Q: How can a small protein hold a site where patches of nonpolar surface lie among lysines, arginines and glutamates? The target is a bacterial phosphoglycolate phosphatase.

Target: MVKGVLIDYGGTIDTNGLHWGAVLWDSYQKHQVNIDKALFSKAYAFGERSLAIHPIVKPEHSFHDTLVLKTEQQFKFLKENGYPTDDRLIESIASDCNAFAQQTVERAKPVLTSLAQEYPLVLVSNFYGNIHTVLEIFGIAHLFKTIIESAVVGVRKPDPKIYQLGADFLELDPMDCVVIGDSFIKDIVPAKQLGCRAIWLNVTGWEEAKTASDGQWMADAEITEFASVTNEMKKLK

Starting minibinder: MDVEDLTDEELQEALRMVLEKYDFLDEEFLDEISSSKVLNQFRMFLLIIAARMGKGGSFEEVLEYFLNNPEALIEFIDLFDFS

A model of the two together, with the target as the first chain:
């Protein structure tokens, strides 16, 4: 019997299954930052590394602030590599992506509220150290019993320990927990390694993950919309 | 060289080649992320890419795939999360 829910945030709740790289790439295209995907991918990687090794994101930063800081690092990379950029677009891209996240979280809120009425929820996320502020501003922090954030606890996905910390907080055996996440490698594999049940939000159609794992680490359910979680939870009972 | 047969040393070298290709090779960073657990996760990612390609598993073929599929490259970078 399922007694608790351990749920991913980034790429699950805030995008309905889209990868944040894809969301940012779409915004670059909307704002006519005319670069190819290979160059974008390098800028994205540089931005993520810069945020990781410099104390750029602070706990009080909103998600909009995070997107501004991230896009600033991406544009810094582009300039340093000979691609002129218009810094006025930083705010435009950040606002566009933040609005996307806000609208997506608004649509997820009834689903999360319904789950929270039946199960204790723990959020489990690789994030920059500011996820509490982000969740407060988006109006969903109160739905979770606690938040396990990689930058705070010092353990990150795909290390199954991060999900174990969530189960430990609820005082539950992992076999009594369901993990919900979008990433096969970061969410589903560690969930199954712990003995959790897993619901995979598989929007991109990563069927190759099943083949590569030779059927090991199969999710207990696959969904293509976050809203389908409530029906899958009824089936897992 | 088939991805599923790579040793930890060969996986670390493959990772170095990817980081060097994209101009963010840092030997201290590479050493920080080259635990056996992380290298096994890197192997799983490479096997997923090889399966996506239909047949292939050489590191060079996987690297070529990254060059032609930016979403897969972004997912590779996200696996290491650089934080």
């Amino acid at each position: 019997m399922v007694k608790g829910v351990l749920i991913d945030y980034g790429g699950t709740i805030d995008t309905n299954g889209l990868h944040w790289g894809a969301v940012l790439w779409d915004s670059y295209q909307k704002h006519q930052v005319n670069i190819d995907k290979a160059l974008f991918s390098k800028a994205y990687a540089f931005g993520e590394r810069s945020l990781a090794i410099h104390p750029i994101v602070k706990p009080e930063h909103s998600f909009h602030d995070t997107l501004v800081l991230k896009t600033e690092q991406q544009f810094k990379f582009l300039k340093e590599n000979g691609y002129p950029t218009d810094d006025r677009l930083i705010e435009s891209i950040a606002s566009d992506c933040n609005a996307f996240a806000q609208q997506t979280v608004e649509r997820a809120k009834p689903v999360l509220t319904s789950l929270a009425q039946e199960y204790p929820l723990v959020l489990v996320s690789n994030f920059y150290g500011n996820i509490h502020t982000v969740l407060e501003i988006f109006g969903i922090a109160h739905l979770f019993k606690t938040i396990i954030e990689s930058a705070v606890v010092g353990v990150r996905k795909p290390d199954p320990k991060i999900y174990q910390l969530g189960a430990d907080f609820l005082e539950l055996d992992p076999m009594d927990c369901v993990v919900i996440g979008d990433s096969f490698i970061k969410d589903i594999v560690p969930a199954k390694q712990l003995g959790c049940r897993a619901i995979w939000l598989n929007v991109t159609g990563w069927e190759e993950a099943k083949t590569a794992s030779d059927g090991q680490w199969m999710a207990d359910a696959e969904i293509t919309e976050f809203a389908s979680v409530t029906n899958e939870m009824k089936k897992l009972k | 060289m088939d991805v599923e047969d790579l040793t930890d040393e060969e996986l670390q070298e493959a990772l170095r080649m990817v980081l060097e290709k994209y101009d963010f090779l840092d030997e201290e960073f590479l050493d920080e992320i080259s635990s056996s657990k992380v290298l096994n996760q890197f192997r799983m990612f490479l096997l997923i890419i090889a399966a996506r390609m239909g047949k292939g598993g050489s590191f060079e073929e996987v690297l070529e795939y990254f060059l032609n599929n930016p979403e897969a490259l972004i997912e590779f970078i996200d696996l290491f999360d650089f934080s």

A: It has to cover the nonpolar patches while accommodating the charges. All structures here are computed, and each effect on binding is a model's judgment of the interface, not a measurement. Swaps are always in the binder, and their contact partners belong to the target. Each variant is compared with the template, the best design so far.

Q: What does Q12R+I77V do? Q12, in helix 1, has no stable contact, and I77, in helix 5, rests on target A45.

A: It is predicted to bind better and becomes the template. V77 reaches both A45 and E48, and binder D78 gains a hydrogen bond to target Y44. R12 makes no lasting contact. The smaller valine may let the helix settle, though neither swap is tested alone.

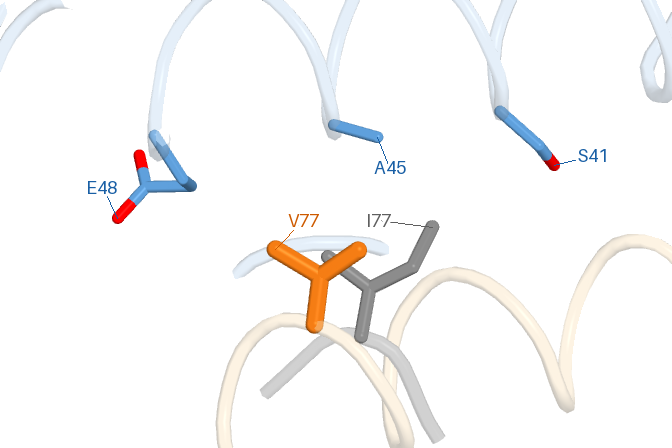
I77V beside target S41, A45 and E48, with the old side chain gray, the new one orange and the target blue. Dashes in these pictures mark polar contacts in a single prediction; the text follows the consensus of the predictions, so the two can differ.

Q: And E71W+I74F, in helix 5? E71 forms a salt bridge with target K37, while I74 lies against G21, F40, S41 and Y44.

A: The modelled interface deteriorates. W71 meets W25 and K37 but cannot pair charges, and F74 adds H19. The binder shifts, and D78 loses its bond to Y44. The extra bulk may displace the helix.

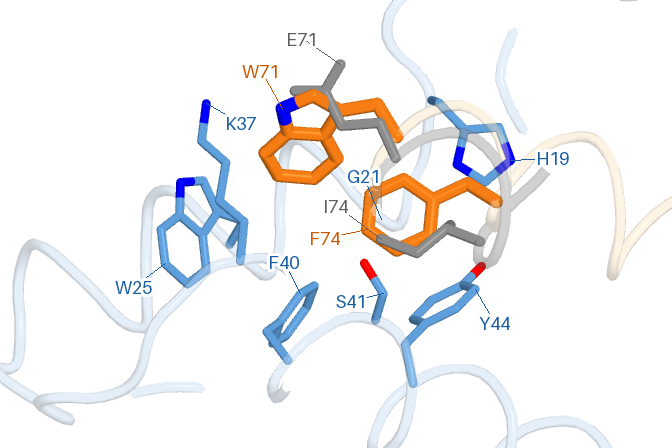
E71W+I74F near target H19, W25, K37, F40 and Y44.

Q: What about L30E+M44E+L73F? L30 has no regular partner, M44 in helix 3 touches target I185 and V189, and L73 spans S41, K42 and A45.

A: This variant is superior by the score and is carried forward. F73 rests on A45, neither glutamate holds a contact, and binder D23 gains a salt bridge to target K42. That pairing may contribute, but no single swap can be credited.

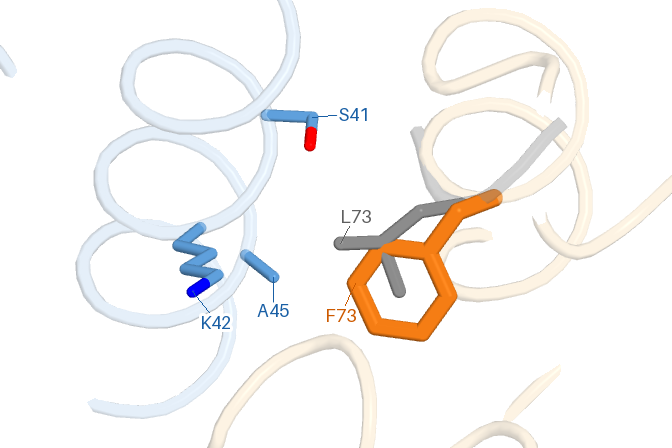
L73F beside target S41, K42 and A45.

Q: How does D23N+F29W+A51Y fare? Loop residue D23 pairs with target K42, F29 in helix 2 leans on R49, and A51 in helix 3 grazes E208.

A: It is predicted to bind far worse, with no reliable placement on the target. Lost charge or crowding by the larger rings could be responsible.

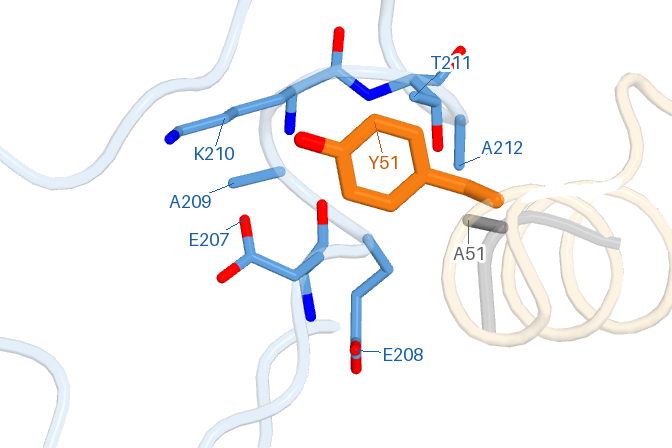
A51Y laid onto the earlier pose, near target E208, T211 and A212.

Q: Consider E28V+E75V+L79V. E28 forms a salt bridge with target R49, E75 brushes H19, and L79 covers I185 and K186.

A: The predicted effect is negative. V79 keeps its partners, while V28 and V75 make only glancing contacts. The binder moves, and its D26 also loses a bridge to R49. Binder E32 forms a replacement, apparently without compensating.

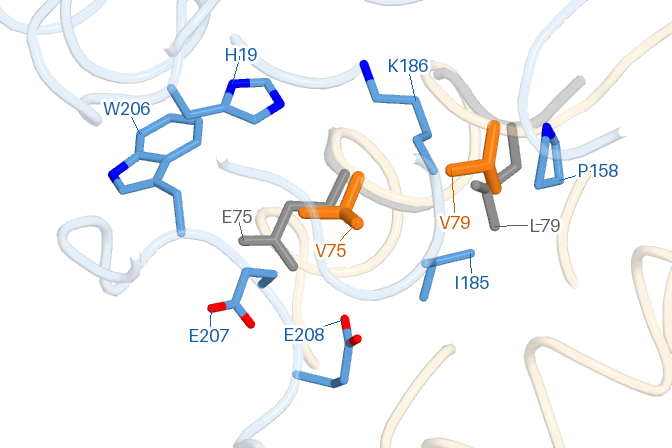
E75V+L79V near target H19, I185, K186 and W206.

Q: What of E28D+Q41I+L79F? E28 and L79 start as before, and Q41 in helix 3 skims target P158.

A: It is inferior by the score. D28 hardly reaches R49, I41 has no stable partner, and F79 stays on I185 and K186. Binder E75 also nears the like-charged target E207. Both variants changing E28 lose its bridge, suggesting that reach matters alongside charge, although both also replace L79.

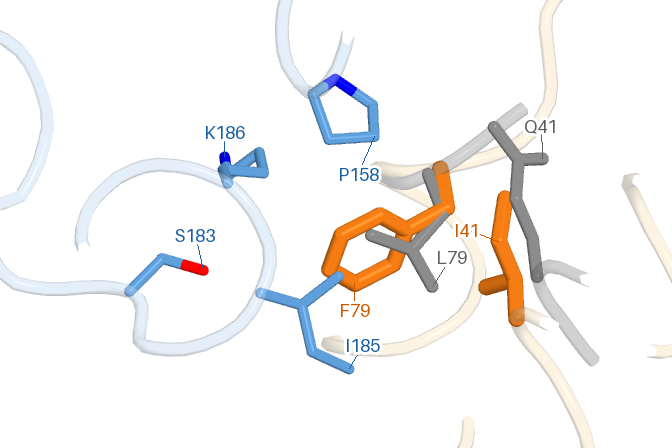
Q41I+L79F near target P158, I185 and K186.

Q: And D23S+E27D? D23 is bridged to target K42, whereas E27 has no consistent contact.

A: The pair is predicted to be harmful. S23 hydrogen-bonds to K42, and D27 remains unengaged. A neutral hydroxyl is probably a poorer partner for lysine than a carboxylate is.

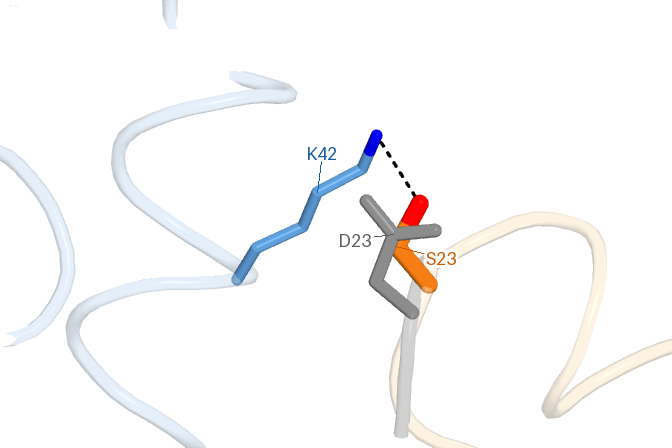
D23S beside target K42.

Q: What happens with L47F+A51H+F73H? L47 in helix 3 has no lasting contact, A51 grazes target E208, and F73 sits on A45.

A: The modelled interface deteriorates sharply, leaving no dependable pose. This again puts a ring at binder position 51, where room may be short, but a polar histidine over A45 could also hurt.

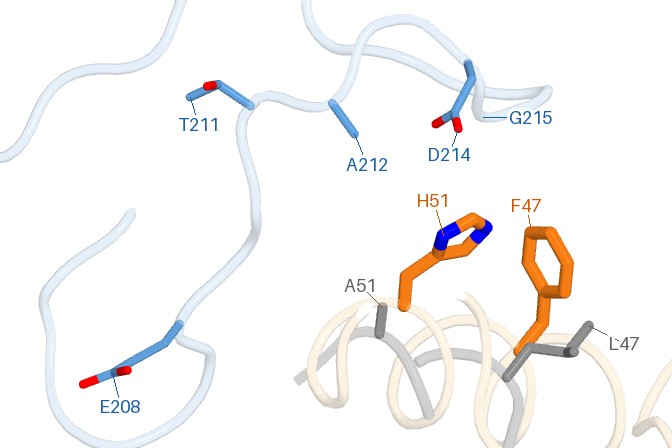
L47F+A51H near target E208, T211 and A212.

Q: How about F24A+I74A+D81G? F24 lies on target A45 and R49, I74 on F40, S41 and Y44, and D81 against R156.

A: It is predicted to bind much worse, and its position on the target is uncertain. Trimming all three side chains probably removes too much packing surface.

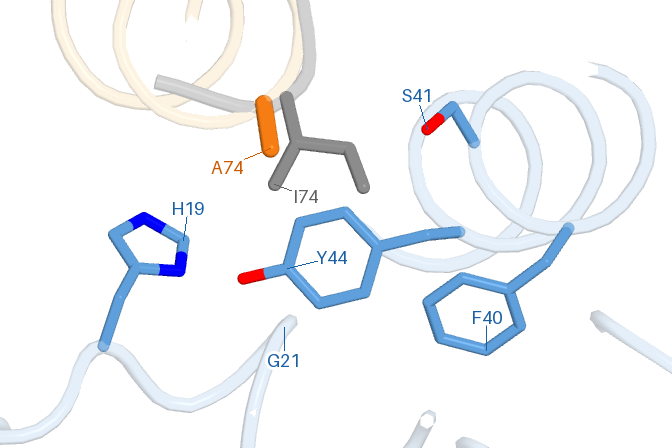
I74A near target F40, S41 and Y44.

Q: And the loop swaps K55E+D81G? K55 has no regular partner, and D81 rests against target R156.

A: The predicted effect is strongly negative. E55 stays unengaged, G81 only brushes A52 and R156, and binder F82 loses target R49 and A52. Glycine may loosen the tail, though the charge reversal could contribute.

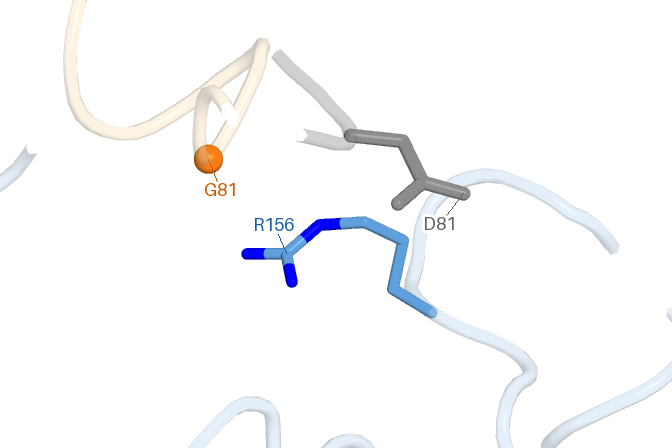
D81G beside target R156, with the old binder laid onto the new pose.

Q: What does I48Q+D78S+F80H give? I48 covers target F184 and I185, D78 hydrogen-bonds to H19 and Y44 near the like-charged E48, and F80 skims R156.

A: A variant far inferior by the score, with no trustworthy pose. Any relief of repulsion may be outweighed by disrupted hydrogen bonds and a polar glutamine on a nonpolar patch.

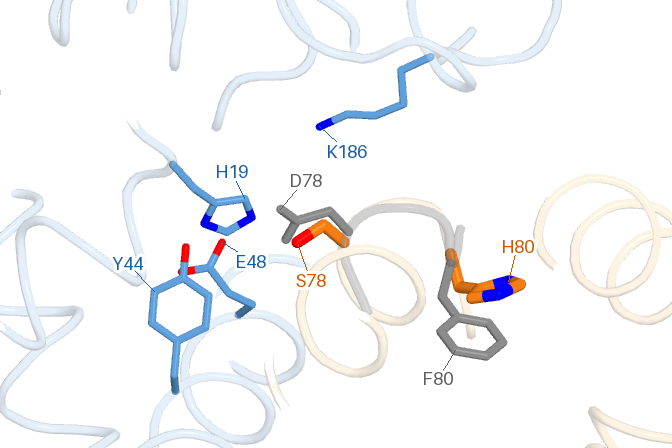
D78S+F80H near target H19, Y44, E48 and K186.

Q: What about F29Q+L47N? F29 leans on target R49, and L47 has no stable contact.

A: It is predicted to be harmless but no better, so the template stays. Q29 only grazes R49, N47 is unengaged, and binder D78 gains a bridge to target K186. The ring at position 29 seems dispensable here.

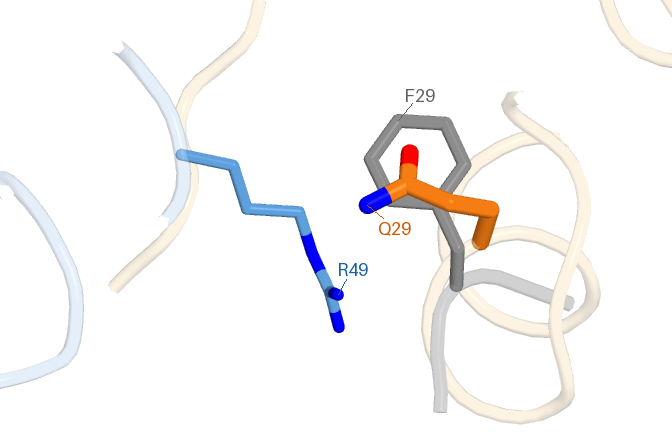
F29Q beside target R49.

Q: And Y22F+F29M+R52W? Y22 touches target K42, F29 touches R49, and R52 in helix 3 lies on W206.

A: This is predicted to bind worse. F22 and M29 keep their partners, but W52 sits on T211 instead. Losing a positive charge near target E208 is a plausible cause.

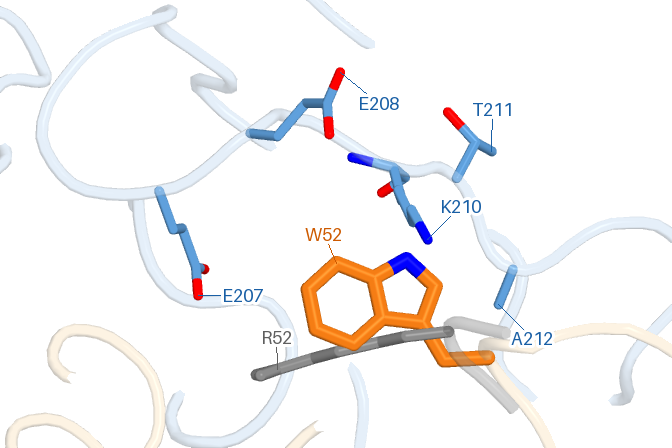
R52W near target E207, E208 and T211, with the old binder laid onto the new pose.

Q: How does E71D+F80L+S83Q do? E71 pairs with target K37, F80 skims R156, and S83 has no lasting contact.

A: The modelled interface improves, making this the template. D71 keeps the salt bridge, L80 forms a backbone hydrogen bond with R156, and Q83 is unengaged. Binder R52 gains contact with target E208, and F73 with S41. Leucine may let the tail lie closer, though its effect is not isolated.

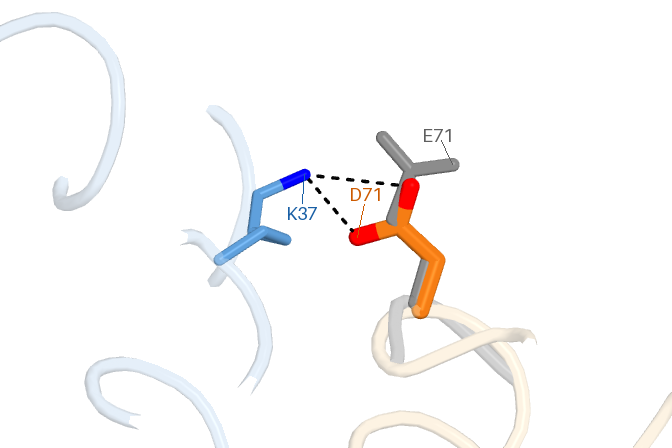
E71D beside target K37.

Q: And F24M+L80D+D81W? F24 spans target A45 and R49, L80 has its backbone bond to R156, and D81 also rests there.

A: It is predicted to be very harmful. D80 gains a salt bridge to R156, but M24 keeps only A45 and W81 has no stable partner. Binder D26 loses its bridge to R49, D78 its bond to Y44, and F82 its contact with A52. These losses apparently outweigh the new pairing.

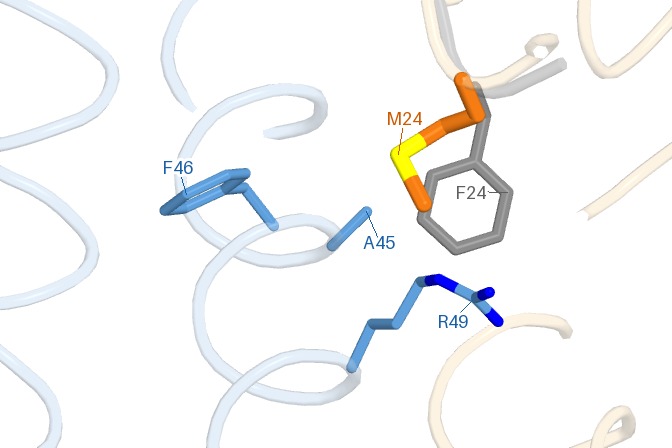
F24M near target A45, F46 and R49.

Q: Which design is best overall?

A: The one carrying Q12R+L30E+M44E+E71D+L73F+I77V+F80L+S83Q. It is predicted to bind far better than the start, with a confidently modelled interface.

Final sequence: MDVEDLTDEELREALRMVLEKYDFLDEEFEDEISSSKVLNQFREFLLIIAARMGKGGSFEEVLEYFLNNPDAFIEFVDLLDFQ

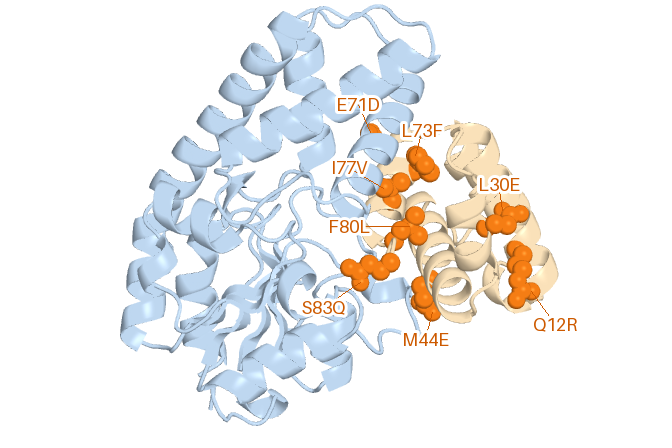
The final complex, with the target pale blue, the binder pale orange and changed side chains as orange spheres.

Q: What does this target want from a binder?

A: The predictions favor nonpolar side chains at binder F24, F73, I74 and V77 along the target helix from F40 to R49, with F82 on R49 and A52. Binder F45, I48 and L79 cover the patch around target I185.

They also favor acids facing the target's bases: D23 at K42, D26 and probably E28 at R49, D71 at K37, and D81 beside R156. Binder R52 pairs with target E208, D78 hydrogen-bonds to H19 and Y44, and L80 makes a backbone bond with R156.

They argue against rings at binder position 51, resizing I74, replacing F24 or D81, and neutralizing D23, though these swaps all come with others. A new salt bridge is no guarantee: binder D78 gains one with target K186 in several variants, and none is predicted to bind better than its template.